# Nanobody substitutions against a PII-like signaling protein

The target is a PII-like signaling protein from Paraburkholderia: MMKGYQLTFYTEQNKRHGHQTVVECLLSIAKVVGIHGATVVAAAEGVGHAGARHAARFFELADQPFQVIFAVTEGEAEALLEAVRAGNVPVFYTRCPIEFGLLGEHADTKHPVRR

The starting nanobody, numbered sequentially like the target, is: QWQLVESGGGLVQAGGSLRLSCTASGFTFSSYAMGWYRQTAGNEREWVAWIFTTGKSYYADSVKGRFTISRDNAKNTVYLQMNSLKPEDTAVYYCAAAGFDTDGGEAIQYWGQGTPVTVSS

Modelled complex:
């Protein structure tokens, strides 16, 4: 059982930062920081941090809300947030304390399987 | 062509200290975050610490409070001061450099060749 944080970044499918989408930027940054597990979730509907409403059910013309989710230790969370800041990636995020771990295989390993 | 050269590894007794150095060339050192990883036989590389261009530093939980990362941009050098060493700190230590592109381009990552550290009981 490890303690840490769920970091959730809220963006849109086609929102770009430079040559990449924000999703691609977040995944690239996480890889460099040494965080290999992430879950990308396409949301059916959401209200953005600027108040714009986006809904997947209205067709592809609206930019679909996406979440990029990490389960990380405190040190990893701090490093990832600083790296995203250093990349000037404009993204809304939440940080929620969690307990997390890998079930079934080990008692003495510290390298959980990434998603 | 870029280069990262680690030094300062060696054999030390448990409870002792070592200072690792990594000297960089071939890229603009002050524009890169610098870090240390370590690896034991049969395992993946484990992140140890990062120091960003702002000077802010971040540590893996296993070394927090015992290790200190610092950088000297005038010497193109990053340091890892390792105190209160334990046998489980025995590993090959690798220097890393990472670019975090402001335009959202590719993350650029460079690795050194590693310097071995052995902590005996």
């Amino acid at each position: 059982m490890m303690k840490g944080y769920q970091l959730t970044f809220y963006t849109e499918q086609n929102k770009r930062h430079g040559h990449q989408t924000v999703v691609e930027c977040l995944l690239s940054i996480a890889k460099v920081v040494g965080i290999h597990g992430a879950t990308v979730v396409a949301a059916a509907e959401g209200v953005g941090h600027a108040g714009a409403r986006h809904a997947a059910r209205f067709f592809e013309l609206a930019d679909q809300p996406f979440q990029v989710i990490f389960a990380v230790t405190e040190g990893e969370a701090e490093a990832l947030l600083e790296a995203v800041r250093a990349g000037n990636v404009p993204v809304f995020y939440t940080r929620c304390p969690i307990e997390f771990g890998l079930l079934g295989e080990h008692a003495d390993t510290k390298h959980p399987v990434r998603r | 062509q870029w280069q990262l050269v680690e030094s300062g590894g060696g054999l030390v007794q448990a409870g002792g200290s070592l200072r690792l150095s990594c000297t960089a060339s071939g890229f603009t050192f002050s524009s890169y975050a610098m870090g240390w990883y370590r690896q034991t036989a049969g395992n993946e590389r484990e992140w140890v610490a990062w120091i960003f261009t702002t000077g802010k530093s971040y540590y893996a939980d296993s070394v927090k409070g015992r290790f200190t990362i610092s950088r000297d941009n005038a010497k193109n050098t990053v340091y890892l001061q390792m105190n209160s060493l334990k046998p489980e700190d025995t590993a090959v230590y690798y220097c890393a450099a990472a670019g975090f592109d402001t335009d959202g381009g590719e993350a650029i990552q460079y690795w050194g060749q590693g310097t071995p550290v052995t902590v005996s009981s």

Every structure and binding effect described here is a computational prediction rather than a measurement.

## CDR2 and CDR3 against the target helices

The first step changes binder phenylalanine 52 to histidine. This CDR2 ring rests on Glu82 and Ala83 in a target helix. Predicted affinity falls sharply relative to the reference, meaning the best design so far, here the starting nanobody. The variant cannot be placed reliably on the target. Histidine is smaller and more polar, and probably covers the alanine and the glutamate's carbon stem less well.

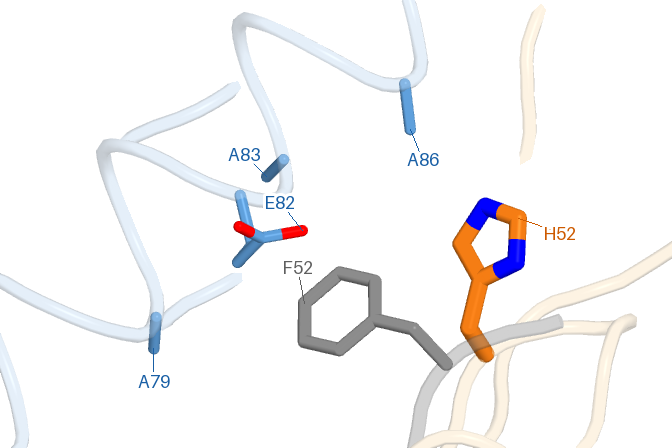
Phenylalanine 52 to histidine near target Glu82 and Ala83, with the old side chain gray, the new one orange and target residues blue. Only one of the repeated predictions is pictured each time, with dashes for its possible hydrogen bonds; only those that persist from model to model count as bonds in the text.

Step two changes phenylalanine 100 to isoleucine, threonine 102 to glycine and aspartate 103 to proline, all in CDR3. Phe100 lies against target Ile29, Ala86 and Gly87, Thr102 has no lasting contact, and Asp103 shares a backbone hydrogen bond with target His19. The prediction is for greatly weakened binding, with no dependable pose. Lost aromatic packing or altered loop flexibility could each be responsible.

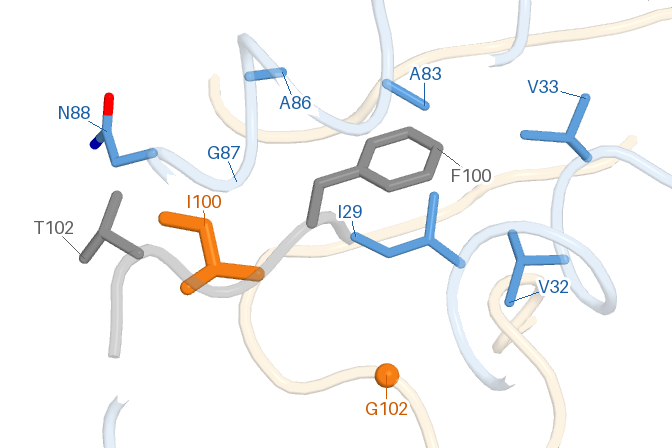
Phenylalanine 100 to isoleucine and threonine 102 to glycine, overlaid on the reference pose near target Ile29, Ala86 and Gly87.

Step three combines tyrosine 58 to isoleucine, phenylalanine 100 to tyrosine and glycine 104 to asparagine. In CDR2, Tyr58 covers target Glu78, Ala79 and Glu82 and hydrogen-bonds to the last. Phe100 sits as before, and Gly104 grazes the target loop from His17 to Gln20. Next to the reference, this variant is expected to bind far worse. Its placement is uncertain, and the three effects cannot be separated.

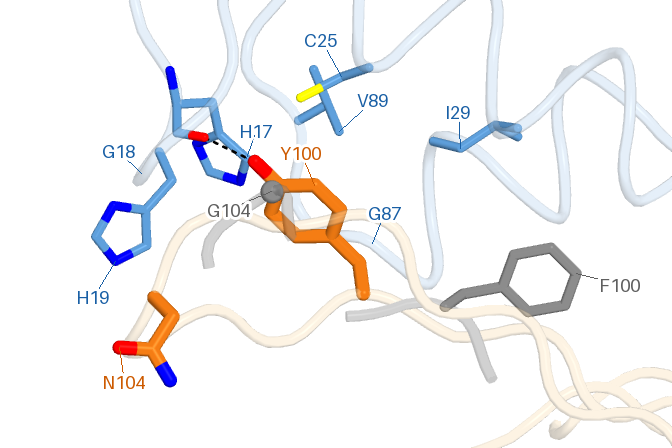
Phenylalanine 100 to tyrosine and glycine 104 to asparagine, with target His17, His19, Ile29 and Gly87.

Step four changes only tyrosine 58 to arginine, replacing the ring that spans target Glu78, Ala79 and Glu82. This greatly weakens modelled binding, and no convincing pose emerges. A positive charge might seem suited to two glutamates, but the site apparently depends more on the tyrosine's shape and hydroxyl.

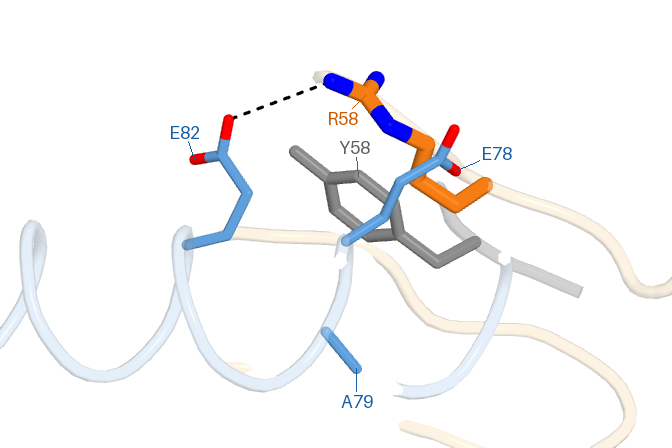
Tyrosine 58 to arginine beside target Glu78, Ala79 and Glu82.

Step five takes the same binder residue, with its hydrogen bond to target Glu82, from tyrosine 58 to asparagine. Computed affinity falls far below the reference, and the complex is poorly defined. Asparagine can donate a hydrogen bond, but is probably too short to reproduce the tyrosine's reach and coverage of the helix.

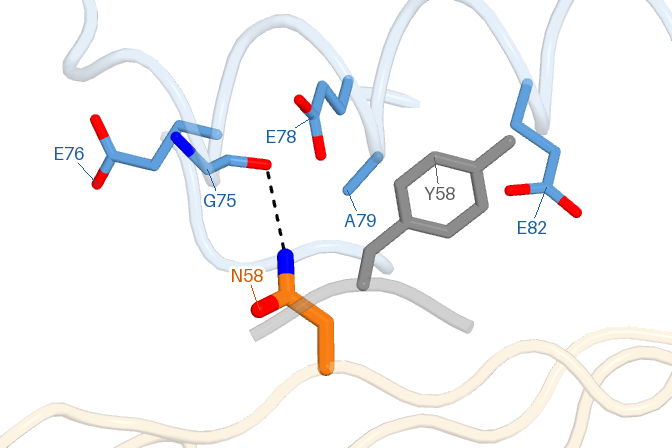
Tyrosine 58 to asparagine, with target Glu76, Glu78, Ala79 and Glu82.

Step six changes phenylalanine 52 to aspartate, where the binder meets target Glu82 and Ala83. The predicted result is much weaker binding than the reference, without a trustworthy pose. Aspartate would put a negative charge near the glutamate. Like histidine it also gives up nonpolar surface, which may be their shared problem.

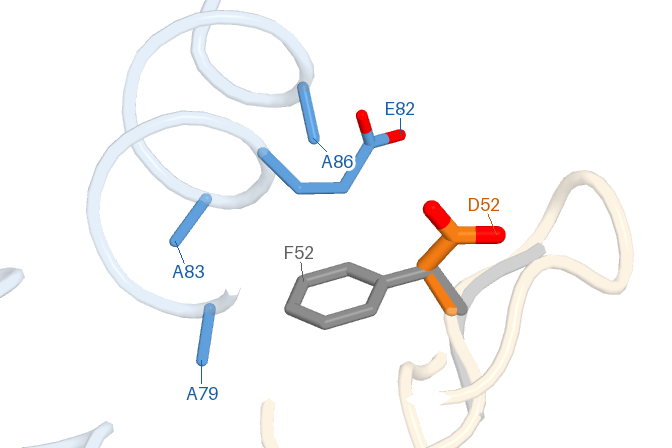
Phenylalanine 52 to aspartate, overlaid on the reference pose beside target Ala79, Glu82, Ala83 and Ala86.

Step seven brings together threonine 53 to serine, phenylalanine 100 to isoleucine and threonine 102 to glycine. Neither binder threonine holds a consistent contact, while Phe100 meets target Ile29, Ala86 and Gly87. The variant is predicted to bind far worse than the reference and finds no reliable position. The two substitutions shared with step two are the natural suspects, though neither is tested alone.

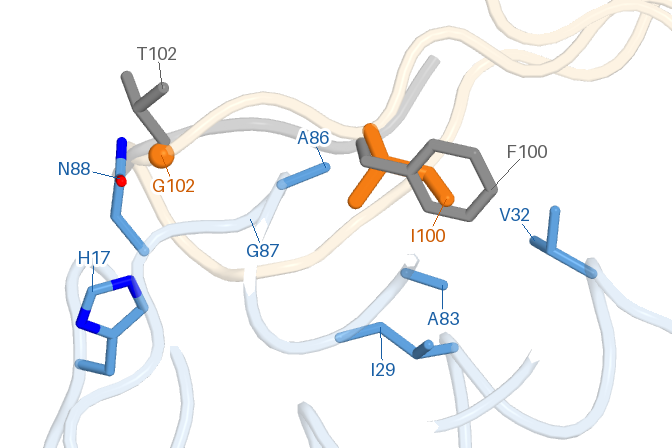
Phenylalanine 100 to isoleucine and threonine 102 to glycine, with target Ile29, Val32, Ala86 and Gly87.

## CDR3 between the target's His19 loop and helices

Step eight changes glycine 104 to threonine, where CDR3 only brushes target His17 through Gln20. The substitution improves predicted binding, and this variant becomes the reference. Thr104 lies against target His19 and forms a backbone-to-backbone hydrogen bond with it, while binder Trp50 gains contact with target Val33. A branched side chain plausibly adds surface and steadies a backbone that glycine leaves flexible.

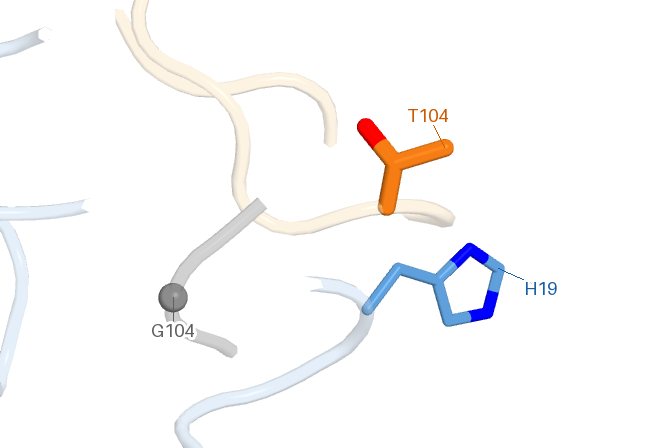
Glycine 104 to threonine beside target His19, with the earlier binder overlaid on the new pose.

Step nine changes phenylalanine 100 to tyrosine on its own, at the binder's contact with target Ile29, Ala86 and Gly87. Predicted affinity drops steeply relative to the new reference, leaving no pose worth interpreting. The only addition is a hydroxyl, so this largely nonpolar site may lack either room or a partner for it. The same substitution could have contributed in step three.

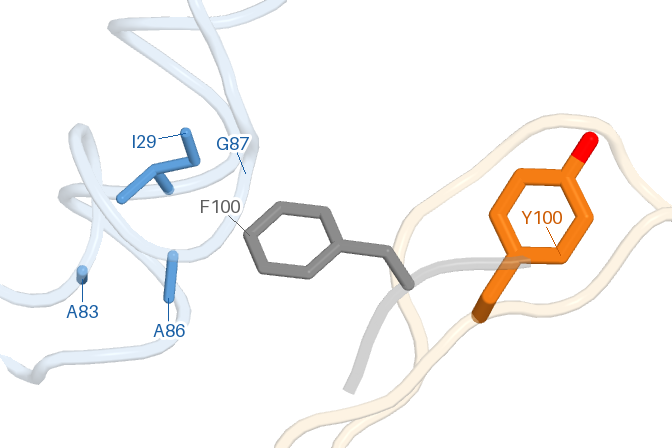
Phenylalanine 100 to tyrosine, overlaid on the reference pose among target Ile29, Ala83, Ala86 and Gly87.

Step ten combines tyrosine 59 to lysine, glycine 99 to asparagine and alanine 107 to proline. Tyr59 in CDR2 skims target Gly75. In CDR3, Gly99 has no regular partner and Ala107 sits on target Ser28, Ile29 and Val32. The prediction is for improved binding, and all three are carried forward. Each new residue has the same contacts as its predecessor, though binder Trp50 now also reaches target Val32. Proline may stiffen the loop usefully, but the contacts do not show which substitution matters.

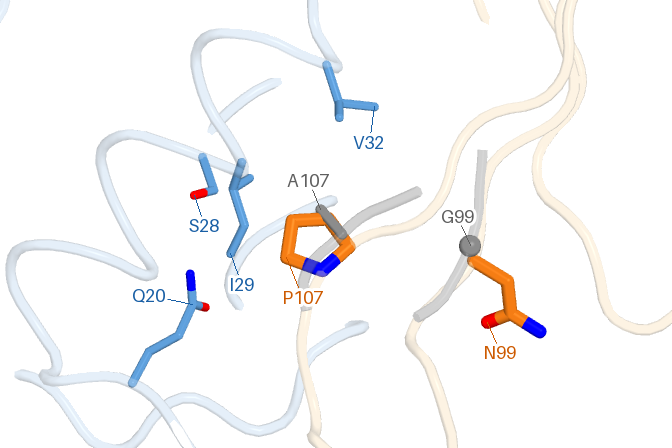
Alanine 107 to proline and glycine 99 to asparagine, with target Ser28, Ile29 and Val32.

Step eleven changes phenylalanine 100 to tyrosine, aspartate 103 to proline and proline 107 to leucine. Binder Phe100 still meets target Ile29, Ala86 and Gly87, Asp103 now only grazes target His19, and Pro107 rests on target Ser28, Ile29 and Val32. Next to the reference, the variant is modelled as binding far worse, with no settled pose. Tyr100 was enough for a large loss in step nine, so this says little about the other two.

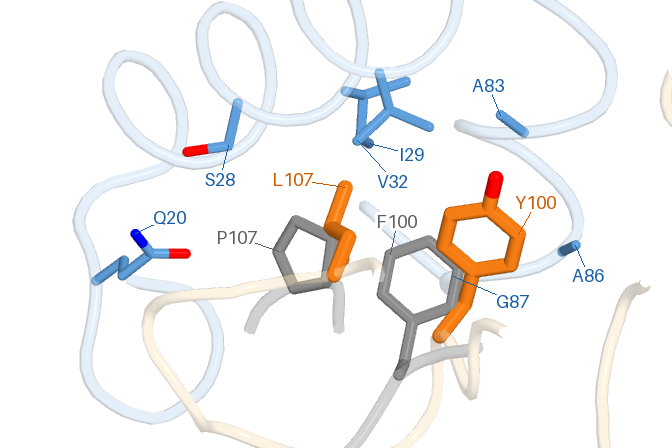
Phenylalanine 100 to tyrosine and proline 107 to leucine, with target Ser28, Ile29, Val32 and Ala86.

## The surface around target Val32

Step twelve changes alanine 98 to tyrosine, at a CDR3 position in slight contact with target Val32. This strongly weakens predicted binding. The new ring does reach target Val32 and Ala83, but binder Tyr37 loses its packing and hydrogen bond at target Gly34, and binder Trp50 loses its hydrogen bond to the target's Val33 backbone. The added bulk seems to disturb its neighbours' fit.

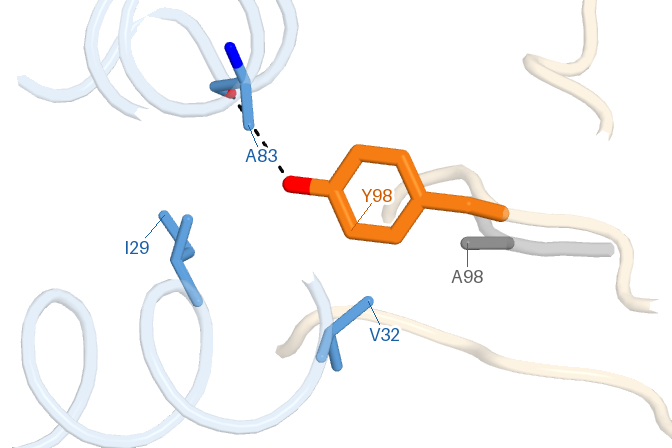
Alanine 98 to tyrosine, with target Ile29, Val32 and Ala83.

Step thirteen changes proline 107 to aspartate, where CDR3 lies over target Ser28, Ile29 and Val32. Computed affinity falls far below the reference. Asp107 hydrogen-bonds to target Ser28 and keeps Val32 but leaves Ile29. Binder Phe100 and Thr102 gain some packing, while Tyr37 loses its hydrogen bonds to the target backbone at Val33 and Gly34. A charge probably suits this patch less well than nonpolar alanine or proline.

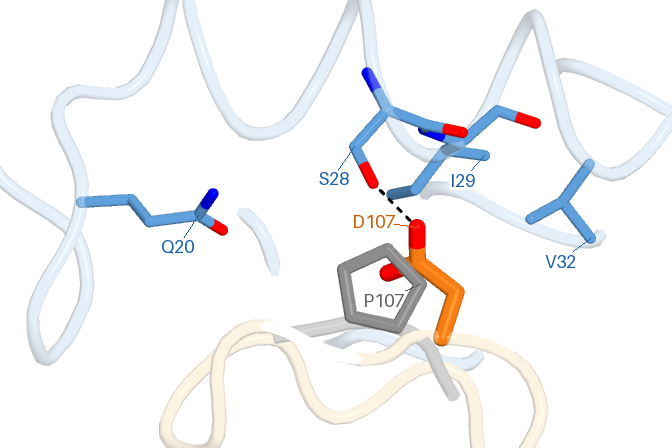
Proline 107 to aspartate beside target Ser28, Ile29 and Val32.

Step fourteen changes phenylalanine 100 to tryptophan, enlarging the binder ring that touches target Ile29, Ala86 and Gly87. The prediction is for much weaker binding than the reference. The pose shifts, putting Trp100 against target Cys25, Ile29, Val32 and Ala83. Binder Asp103 gains packing on target His19, and Glu106 a salt bridge with target Lys31, but Tyr37 again lets go of target Val33 and Gly34. Together with the tyrosine result, this suggests a site closely fitted to phenylalanine.

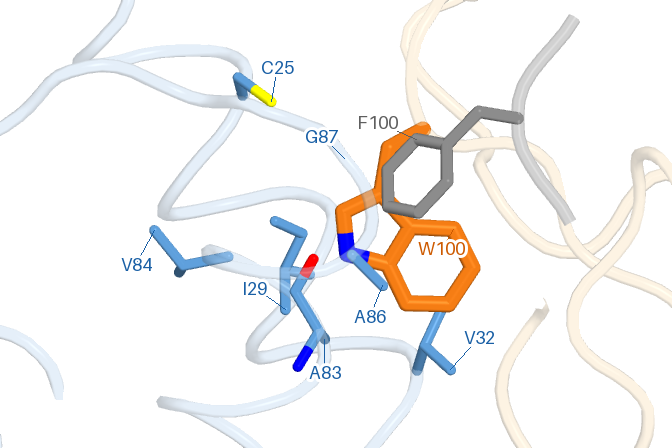
Phenylalanine 100 to tryptophan among target Cys25, Ile29, Val32 and Ala83.

Step fifteen changes glutamine 109 to isoleucine, late in CDR3. The glutamine leans on target Val32 and hydrogen-bonds to its backbone. The variant is predicted to bind better than the reference and takes its place. Ile109 keeps the packing without the hydrogen bond. Binder Phe52 gains target Ala86, and Phe100 trades target Gly87 for Val32 and Val33. Meanwhile binder Trp50 leaves target Val32, and Thr104 loses its backbone bond to target His19. Better nonpolar packing appears to outweigh these losses.

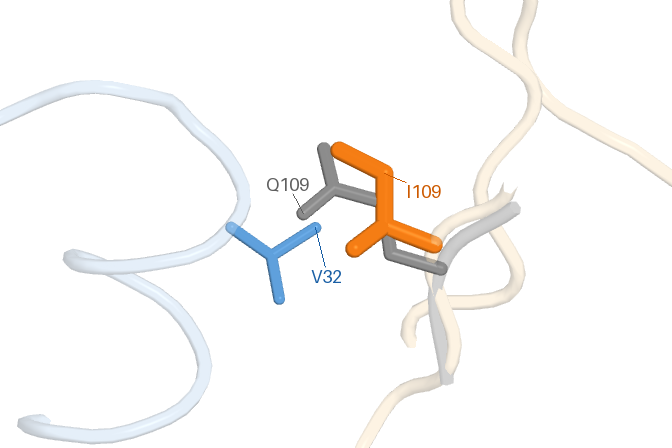
Glutamine 109 to isoleucine beside target Val32.

## CDR3 from target His19 to Val32

Step sixteen changes glycine 105 to glutamine, where the binder just skims target Gln20. This has essentially no effect on predicted binding, so the reference keeps glycine. Gln105 makes only glancing contact with target His19 and Gln20, and presumably remains mostly in solvent.

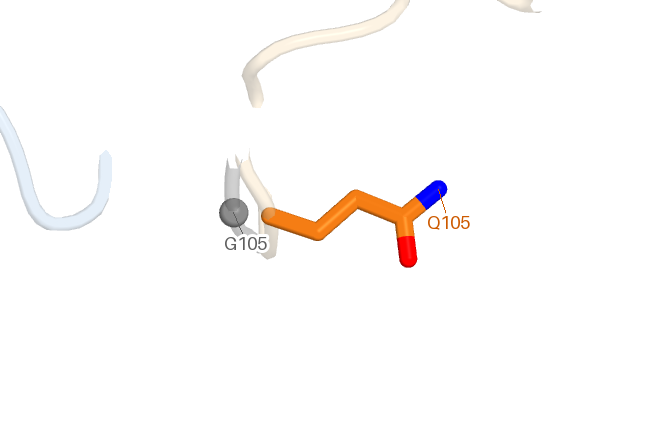
Glycine 105 to glutamine, with no target residue close enough to be drawn.

Step seventeen combines aspartate 103 to proline, threonine 104 to serine and isoleucine 109 to glutamine. In the reference, Asp103 hydrogen-bonds to target His17 and Asn88, Thr104 lightly touches target His19, and Ile109 rests on target Val32. Predicted affinity falls. Pro103 packs against and hydrogen-bonds to target His19, Ser104 grazes that loop, and Gln109 has no lasting contact. Despite added packing elsewhere, binder Tyr37 loses its bonds to target Val33 and Gly34. Undoing step fifteen probably contributes, though its share is not isolated.

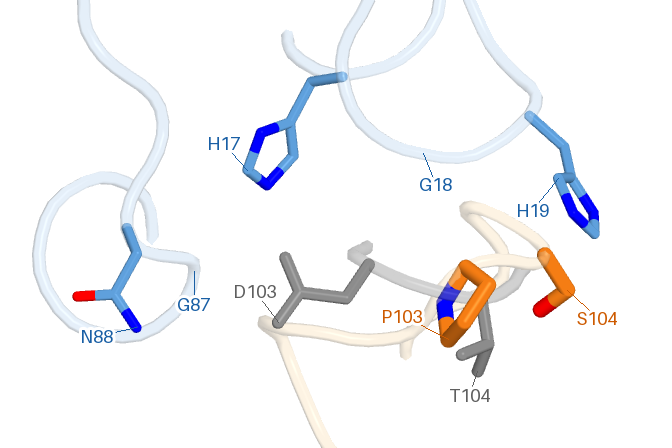
Aspartate 103 to proline and threonine 104 to serine, with target His17, His19 and Asn88.

Step eighteen changes isoleucine 109 to leucine, at the binder's contact with target Val32. Predicted binding is about unchanged, and the reference keeps isoleucine. Leu109 lies against the same valine, suggesting that nonpolar character matters more here than where the side chain branches.

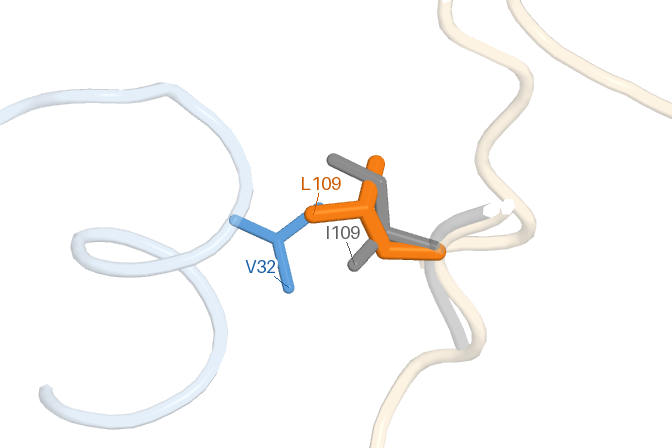
Isoleucine 109 to leucine beside target Val32.

## The whole interface

The highest-ranked design is the variant from step fifteen: QWQLVESGGGLVQAGGSLRLSCTASGFTFSSYAMGWYRQTAGNEREWVAWIFTTGKSYKADSVKGRFTISRDNAKNTVYLQMNSLKPEDTAVYYCAAANFDTDTGEPIIYWGQGTPVTVSS

It carries tyrosine 59 to lysine, glycine 99 to asparagine, glycine 104 to threonine, alanine 107 to proline and glutamine 109 to isoleucine. It is predicted to bind far better than the start, with moderate confidence in the modelled interface.

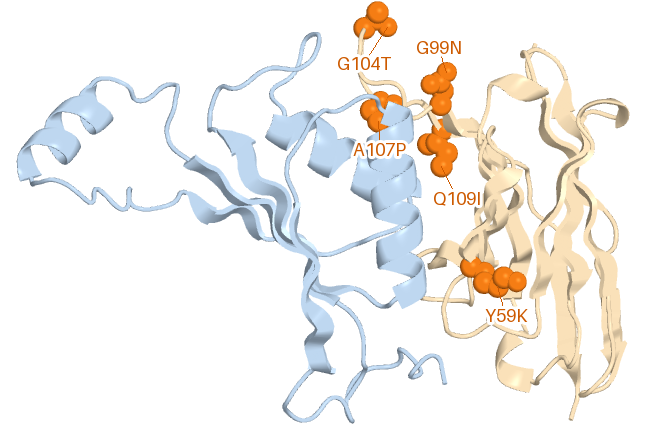
The final complex, with the target pale blue, the binder pale orange and side chains that differ from the start as orange spheres.

The predictions favor a binder that lays aromatic rings on the target helices: Phe52 over target Glu82, Ala83 and Ala86, Tyr58 along target Glu78, Ala79 and Glu82, and Phe100 against target Val32, Val33, Ala83 and Ala86. Every variant replacing one of these ranks far lower, even when the replacement is another aromatic.

Around target Val32, they favor a small residue at binder position 98, a compact nonpolar one such as proline at 107, and isoleucine or leucine at 109. Near the target's histidine loop, threonine is preferred to glycine at binder position 104, while 105 accepts glycine or glutamine. Binder Thr102 and Asp103 hydrogen-bond to target His17 in the final model, although neither is varied alone.

The predictions also favor keeping the hydrogen bonds from binder Tyr37 and Trp50 to the target backbone between Val32 and Gly34, since several variants that gain contacts while losing some of these rank lower. They argue against polar or charged replacements at binder positions 52 and 58, a hydroxyl or larger ring at 100, a bulky ring at 98 and a negative charge at 107.